Scientist: An arginine stands at the edge of a patch of leucines and isoleucines on the target, a DUF2442 domain-containing protein. We are starting from a nanobody, and both chains are numbered sequentially, without antibody numbering.

The target is: MDHAPILVHRIAPTGGRRVVIRIRGVDTVLGVAFSDQDLIEFLRRLDVPGPEDLVLGDSEVIAWQGGKPHVYEERDDV

The starting nanobody is: QVKLQQSGGGLVQPGGSLRLSCAASESNLWILDAGWYRQAPGNQRELVATIDVFGIINYADSVKGRFTISRDNAKNTVYLQMNNLEPGDTAVYYCNLDAVVPPSRLGEYWGQGTQVTVSS

Modelled complex:
């Protein structure tokens, strides 16, 4: 395997980022994250060891697609 | 490095039971998907059972109702309970894990194989 199993899609037009897990080529949506805490909670529900460290430590287990890591909304006011 | 150690095979009479184990060497392993496969001489390797991170289980038709896959996350071990064994179950059984050992990416790991022989 040469890919990250956790995929965080681009920021949605309505805000937040879809979080997907890929197992043997099959994608399953875990939910929409609006913060690092939401993403950590999705991983905790799957019994991921050290989910805080994975998310906050920029682990290669997580692929951030189309946007910067840890950003869940577009900045429109500036 | 992740090493998978299989155990629990052997010779058993028809109708008997065996429990196969597949233990990973790493303590912080995250198993996304686990499976048991078997291969008899002259045959292709076939899927026996799988269990994923959601607890979704699939069995080959030939083993439904007789075999049970399970896992113990605290021990990073996957099991196959085999009941009411038949001569057709004779094969080498392999465990296979799709798993992560942070910070490493997803890896695929195979056990060394365990012989199961069902004979009177």
């Amino acid at each position: 395997m040469d890919h990250a199993p956790i995929l965080v899609h681009r920021i949605a037009p309505t805000g937040g980022r879809r979080v997907v897990i890929r197992i043997r080529g099959v994608d399953t949506v875990l939910g929409v994250a609006f913060s690092d805490q939401d993403l950590i909670e999705f991983l905790r529900r799957l019994d991921v060891p050290g989910p805080e460290d994975l998310v906050l430590g920029d682990s290669e287990v997580i692929a951030w697609q189309g946007g910067k890591p840890h950003v869940y909304e577009e900045r429109d006011d500036v | 490095q992740v090493k998978l150690q299989q155990s629990g095979g052997g010779l058993v009479q028809p109708g008997g039971s065996l429990r196969l184990s597949c233990a990973a060497s790493e303590s912080n392993l995250w198993i996304l998907d686990a499976g048991w496969y078997r291969q008899a001489p002259g045959n292709q390797r076939e899927l026996v059972a799988t269990i994923d991170v959601f607890g979704i289980i699939n069995y080959a038709d030939s083993v439904k109702g007789r075999f049970t896959i399970s896992r113990d996350n605290a021990k990073n071990t996957v099991y196959l309970q085999m009941n009411n064994l038949e001569p057709g179950d004779t094969a080498v059984y392999y465990c296979n894990l799709d798993a992560v050992v942070p910070p490493s990416r997803l890896g695929e790991y195979w056990g060394q194989g365990t012989q199961v022989t069902v004979s009177s």

Colleague: That arginine is the target's Arg24, met by the binder's Asp33, Asn96 and Asp98. The binder's CDR1 and CDR2 cover the hydrophobic patch, while CDR3 reaches the target's Leu54 and N-terminus. Every structure here, and every gain, loss or lack of change, is calculated rather than measured.

Scientist: Each trial modifies the best design so far, the parent. What about Leu29Phe, in CDR1? The leucine only grazes the target's Pro49.

Colleague: That swap is predicted to be damaging. No reliable binding mode emerges, and so slight an original contact doesn't explain why.

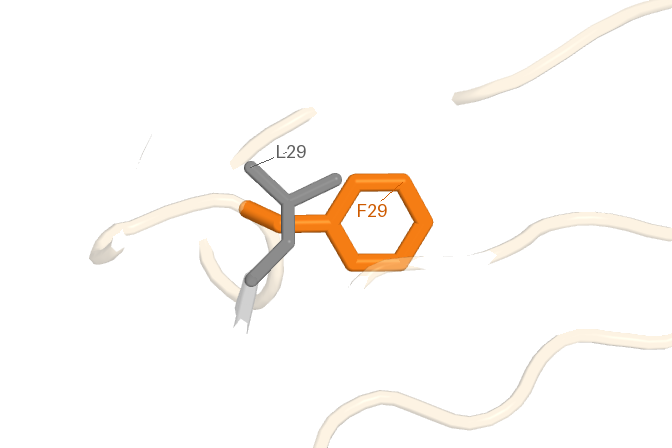
Leu29Phe, with no target residue near enough to draw; in close-ups the old side chain is gray, the new one orange and target residues blue. Throughout, dashed lines are the polar contacts of just the one model drawn; the text counts only contacts that most of the models share.

Scientist: Take Asp33Trp/Asn96Trp. In CDR1, Asp33 lies against the target's Ile23 and forms a salt bridge with Arg24. In CDR3, Asn96 hydrogen-bonds to that arginine.

Colleague: The pair is predicted to be tolerated, with no real gain, so the parent stays. Trp33 rests on Ile23 and Arg24, while Trp96 hardly reaches Arg24. Either the lost polar bonds matter little or the new packing offsets them.

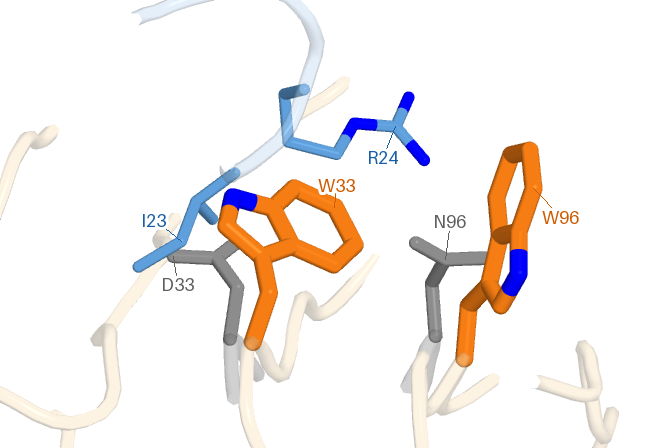
Asp33Trp/Asn96Trp beside target Ile23 and Arg24.

Scientist: And Gly107Arg? That CDR3 glycine has no lasting contact with the target.

Colleague: It is expected to enhance affinity, and this becomes the parent. Arg107 forms a salt bridge with the target's Asp2. The binder's Pro103 also gains contact with Ser59 and a backbone hydrogen bond to Glu60, and its Leu106 pairs backbones with His3. Anchoring to the acidic N-terminus may help settle the whole loop.

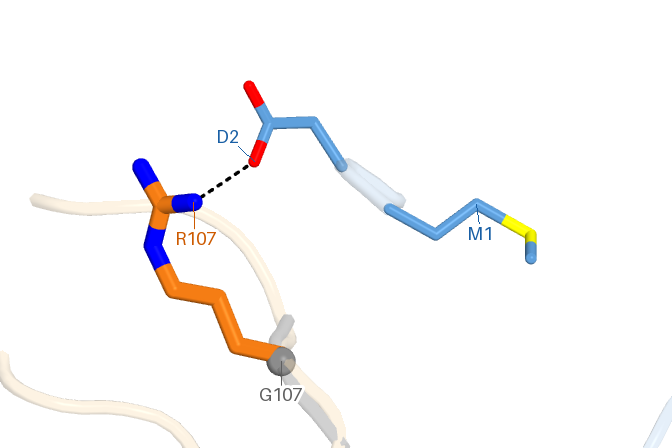
Gly107Arg with target Met1 and Asp2.

Scientist: In this parent, Leu32 of CDR1 sits against the target's Pro5 and Ile21. What does Leu32Val do?

Colleague: The predicted effect is neutral, and the leucine is kept. Valine touches the target's Ile23 instead, apparently trading one hydrophobic contact for a comparable one.

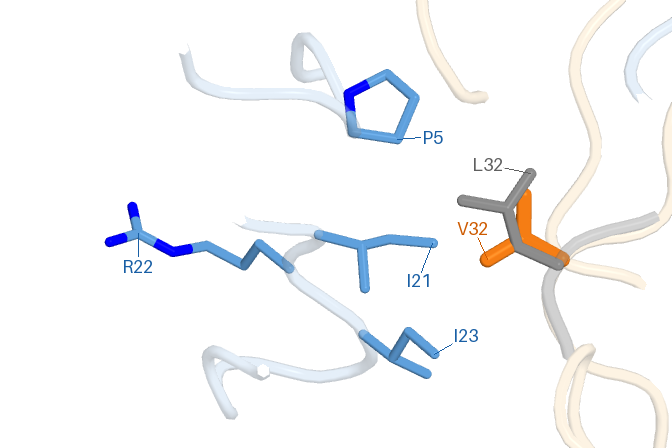
Leu32Val among target Pro5, Ile21 and Ile23.

Scientist: How about Val53Tyr in CDR2, where the valine leans on the target's Leu46?

Colleague: The modelled interface deteriorates. Tyrosine still touches Leu46 and adds a hydrogen bond to its backbone. But the binder's Trp30 loses both its packing and its hydrogen bond with Leu46, and Phe54 comes off the target's Leu30. The larger ring seems to make its own bond by displacing its neighbours.

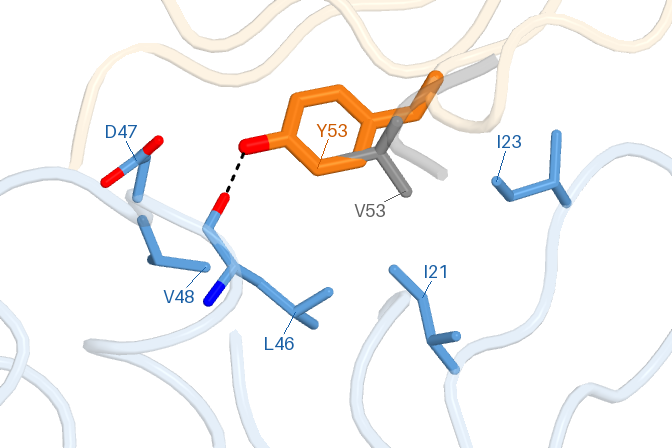
Val53Tyr near target Leu46, Asp47 and Val48.

Scientist: Then consider Trp30Met. This CDR1 tryptophan nestles among the target's Ile6, Ile21, Leu46, Val48 and Pro49, and hydrogen-bonds to the Leu46 backbone.

Colleague: That is a large predicted loss, leaving no trustworthy placement of the binder. Methionine is hydrophobic, but probably cannot replace the broad, rigid indole, and it has no ring NH to donate a hydrogen bond.

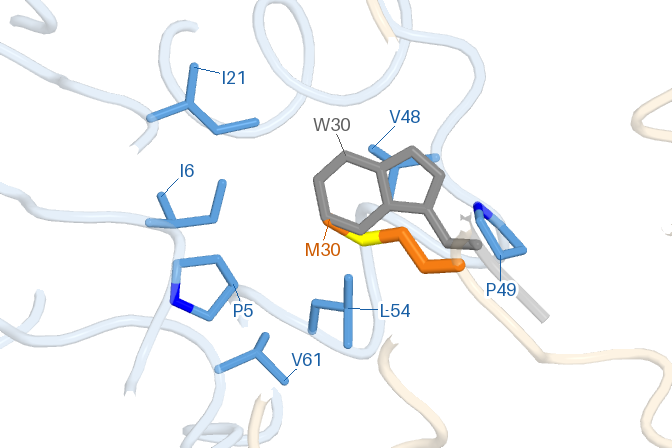
Trp30Met with target Ile6, Ile21, Val48 and Pro49.

Scientist: What of Leu32Tyr/Phe54Leu? Leu32 meets the target's Pro5 and Ile21, while Phe54 in CDR2 spreads across Ile21, Ile23, Thr28, Leu30 and Leu46.

Colleague: Together they are expected to reduce affinity sharply, and the complex no longer has a well-defined arrangement. Tyrosine might crowd its site, or leucine might underfill the space left by the ring. This trial cannot separate the two.

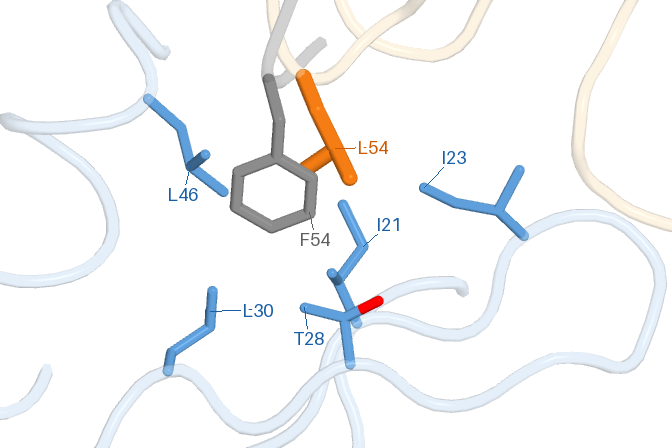
Phe54Leu, one swap of the pair, with target Ile21, Ile23, Thr28, Leu30 and Leu46.

Scientist: Over in CDR3, Pro103 touches the target's Ser59 and shares a backbone hydrogen bond with Glu60. How does Pro103Thr fare?

Colleague: Its predicted effect is negative. Threonine holds no stable contact, the binder's Pro102 leaves the target's Pro49 and Leu54, and Phe54 loses Ile23. Proline restricts the backbone, so it may have been holding this stretch in position.

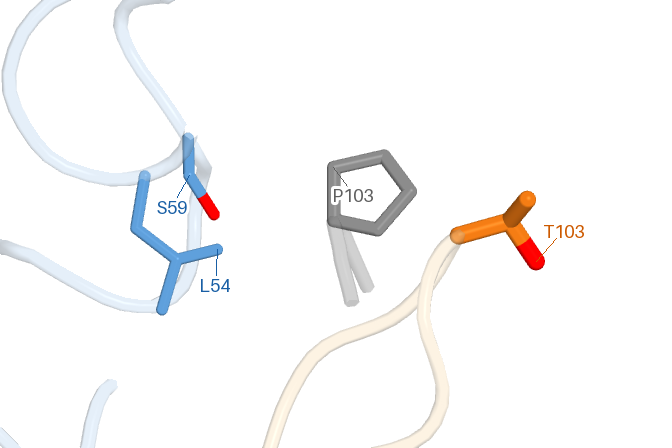
Pro103Thr beside target Leu54 and Ser59.

Scientist: Suppose both prolines change, as Pro102Gly/Pro103Arg. Pro102 rests on the target's Pro49 and Leu54, and Pro103 has those Ser59 and Glu60 contacts.

Colleague: The modelled interface is about as good as before, so the parent stands. Gly102 only brushes Leu54 and Val61. Arg103 keeps the Glu60 backbone bond, lies along Leu54, Gly57 and Ser59, forms a salt bridge with Asp53, and hydrogen-bonds to the backbones of Asp53 and Gly57. Those additions plausibly compensate for what the prolines supplied.

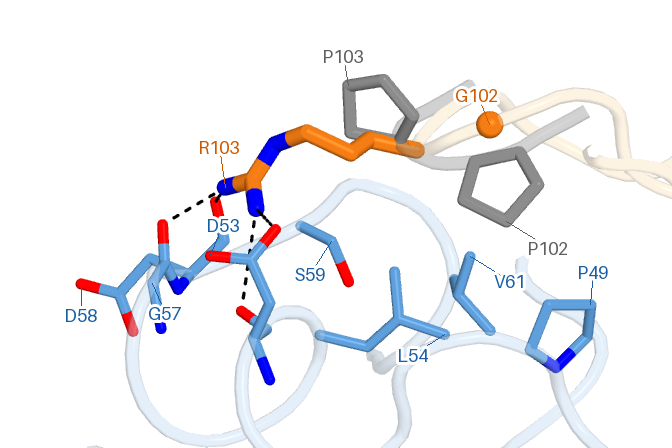
Pro102Gly/Pro103Arg with target Pro49, Asp53, Leu54, Gly57 and Ser59.

Scientist: And Pro103Ala alone, at that same spot by the target's Ser59 and Glu60?

Colleague: A predicted loss. Alanine makes no persistent contact, and Pro102 again slips off the target's Pro49 and Leu54, although the binder's Val100 picks up Val61. Like threonine, alanine seems to offer neither proline's rigidity nor arginine's compensating reach.

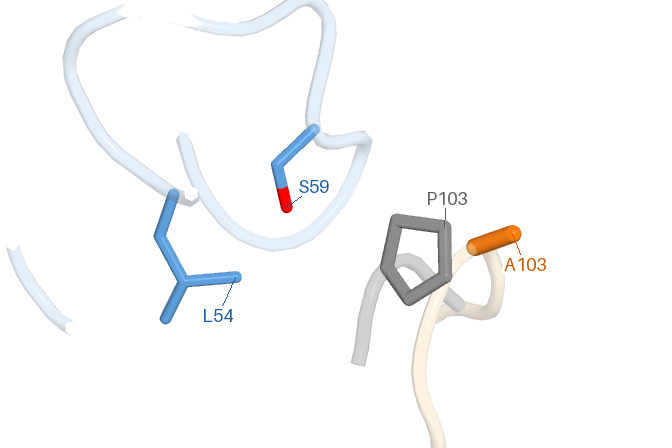
Pro103Ala beside target Leu54 and Ser59.

Scientist: What happens with Phe54Pro? The ring there covers the target's Ile21, Ile23, Thr28, Leu30 and Leu46.

Colleague: It is expected to reduce affinity. Proline retains only Thr28, presumably leaving the hydrophobic surface uncovered. CDR3 changes too: Val100 gains the target's Val61, but Pro103 loses Ser59 and Glu60, and Arg105 loses Asp2.

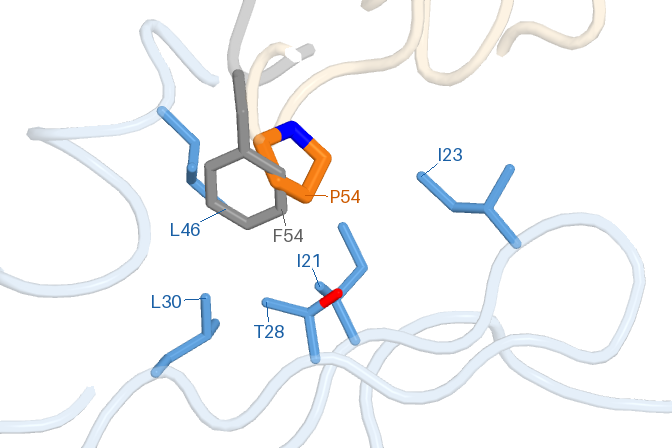
Phe54Pro against target Ile21, Ile23, Thr28, Leu30 and Leu46.

Scientist: How does Leu32Asp do, replacing the leucine that touches the target's Pro5 and Ile21?

Colleague: It is predicted to be severely damaging, with no dependable bound structure. Since valine is tolerated, the likely problem is the cost of stripping water from a carboxylate in nonpolar surroundings.

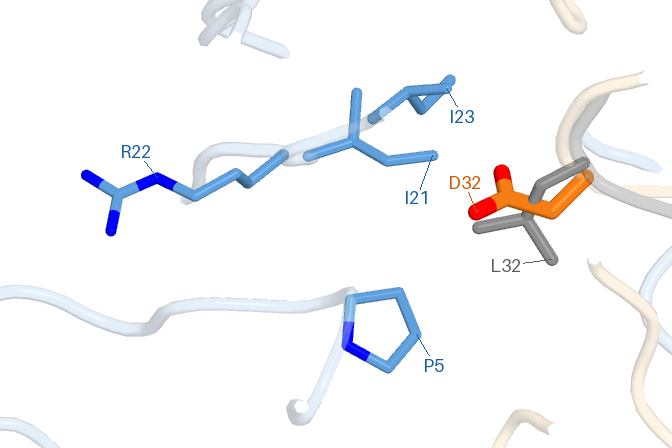
Leu32Asp among target Pro5, Ile21 and Ile23.

Scientist: Now Asn96Arg/Pro102Leu. The asparagine hydrogen-bonds to the target's Arg24, and the proline sits on Pro49 and Leu54.

Colleague: There is no clear predicted gain or loss, and neither swap is carried forward. Leu102 preserves the proline's contacts. Arg96 brings a positive charge close to Arg24, and the binder's Arg105 and Leu106 lose their respective packing and backbone bond with His3. The contacts don't show why that costs so little.

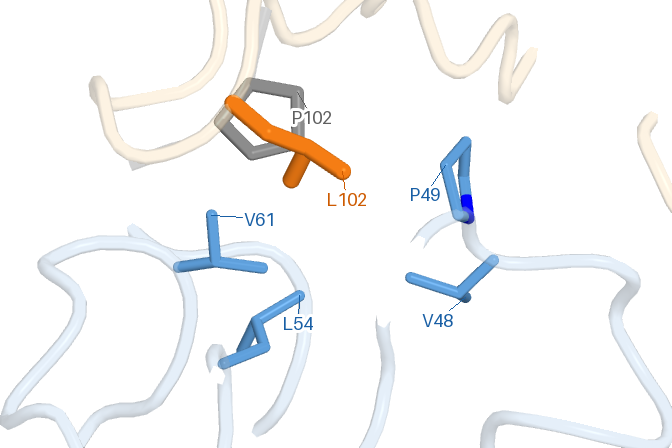
Pro102Leu, one swap of the pair, with target Val48, Pro49, Leu54 and Val61.

Scientist: What about Trp30Lys, in the pocket formed by the target's Ile6, Ile21, Leu46, Val48 and Pro49?

Colleague: The predicted effect is strongly negative, and the binder finds no convincing position. Lysine would put a charge among hydrophobic side chains. But uncharged methionine fares badly too, so losing the indole may be reason enough.

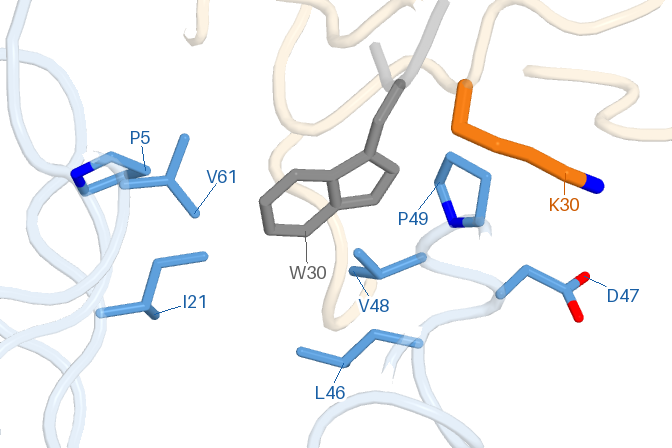
Trp30Lys with target Ile21, Leu46, Val48 and Pro49.

Scientist: And Asp33Leu? The aspartate contacts the target's Ile23 and has its salt bridge with Arg24.

Colleague: That is a large predicted gain, giving a new parent that carries Leu33 and Arg107. Leucine lies against Ile23 and Arg24 with no salt bridge, and the binder's Phe54 gives up Ile23. A nonpolar side chain probably suits the isoleucine and the arginine's hydrocarbon stem better than a partly buried charge does. Tryptophan brings no such gain here, perhaps because of its bulk or the accompanying swap at position 96.

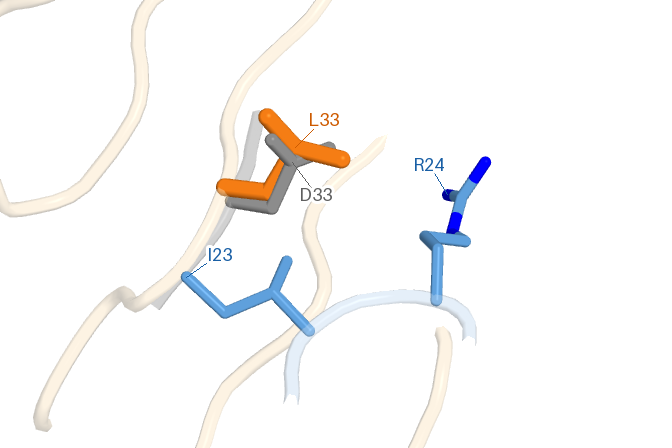
Asp33Leu beside target Ile23 and Arg24.

Scientist: From that parent, take Arg105Gly/Leu106Ala in CDR3. Arg105 lies against the target's Asp2, His3 and Glu60. Leu106 touches His3 and Pro5, with a backbone hydrogen bond to His3.

Colleague: The modelled interface improves, and both swaps are kept. Gly105 only skims the arginine's former partners, while Ala106 preserves the leucine's contacts and backbone bond. Arg107 now packs against Asp2, though the binder's Leu32 loses Ile21 and Asp98 loses its salt bridge with Arg24. Smaller side chains may let the loop fit the N-terminus better, but neither swap can be credited alone.

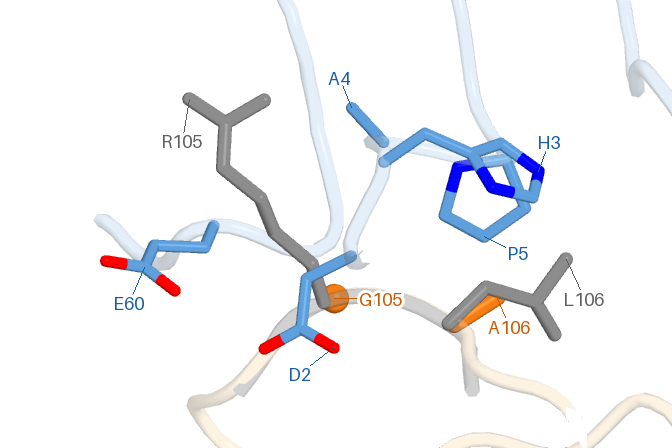
Arg105Gly/Leu106Ala with target Asp2, His3, Pro5 and Glu60.

Scientist: Which design comes out best overall?

Colleague: The one carrying Asp33Leu/Arg105Gly/Leu106Ala/Gly107Arg. Its modelled interface is confident and shows a large predicted gain over the start. The target's Arg24 still has polar partners, now the binder's Asn96 and Glu108.

Its sequence is: QVKLQQSGGGLVQPGGSLRLSCAASESNLWILLAGWYRQAPGNQRELVATIDVFGIINYADSVKGRFTISRDNAKNTVYLQMNNLEPGDTAVYYCNLDAVVPPSGAREYWGQGTQVTVSS

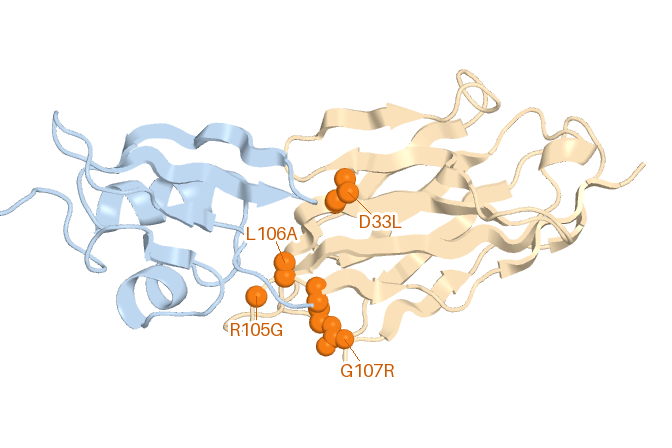
The final complex, with the target pale blue, the binder pale orange and side chains that differ from the start as orange spheres.

Scientist: So what does this target want from a binder?

Colleague: The predictions favor a hydrophobic core built on the binder's Trp30, which fills the pocket by the target's Ile6, Ile21, Leu46 and Val48, and Phe54, which covers the neighbouring strand surface. Around them they favor aliphatic side chains: leucine or valine at 32, valine at 53, and leucine at 33 against the target's Ile23 and Arg24.

In CDR3, they favor backbone hydrogen bonds to the target's Glu60 and His3, with proline at 103, although arginine is tolerated there alongside Gly102. They also favor small residues at 105 and 106, taken together, and arginine at 107 facing the target's Asp2.

They argue against replacing Trp30 or Phe54, putting a carboxylate at 32, introducing the aromatic rings tried at 29 and 53, or using alanine or threonine at 103. They also suggest that a salt bridge need not be preserved where a nonpolar side chain fits the surface better.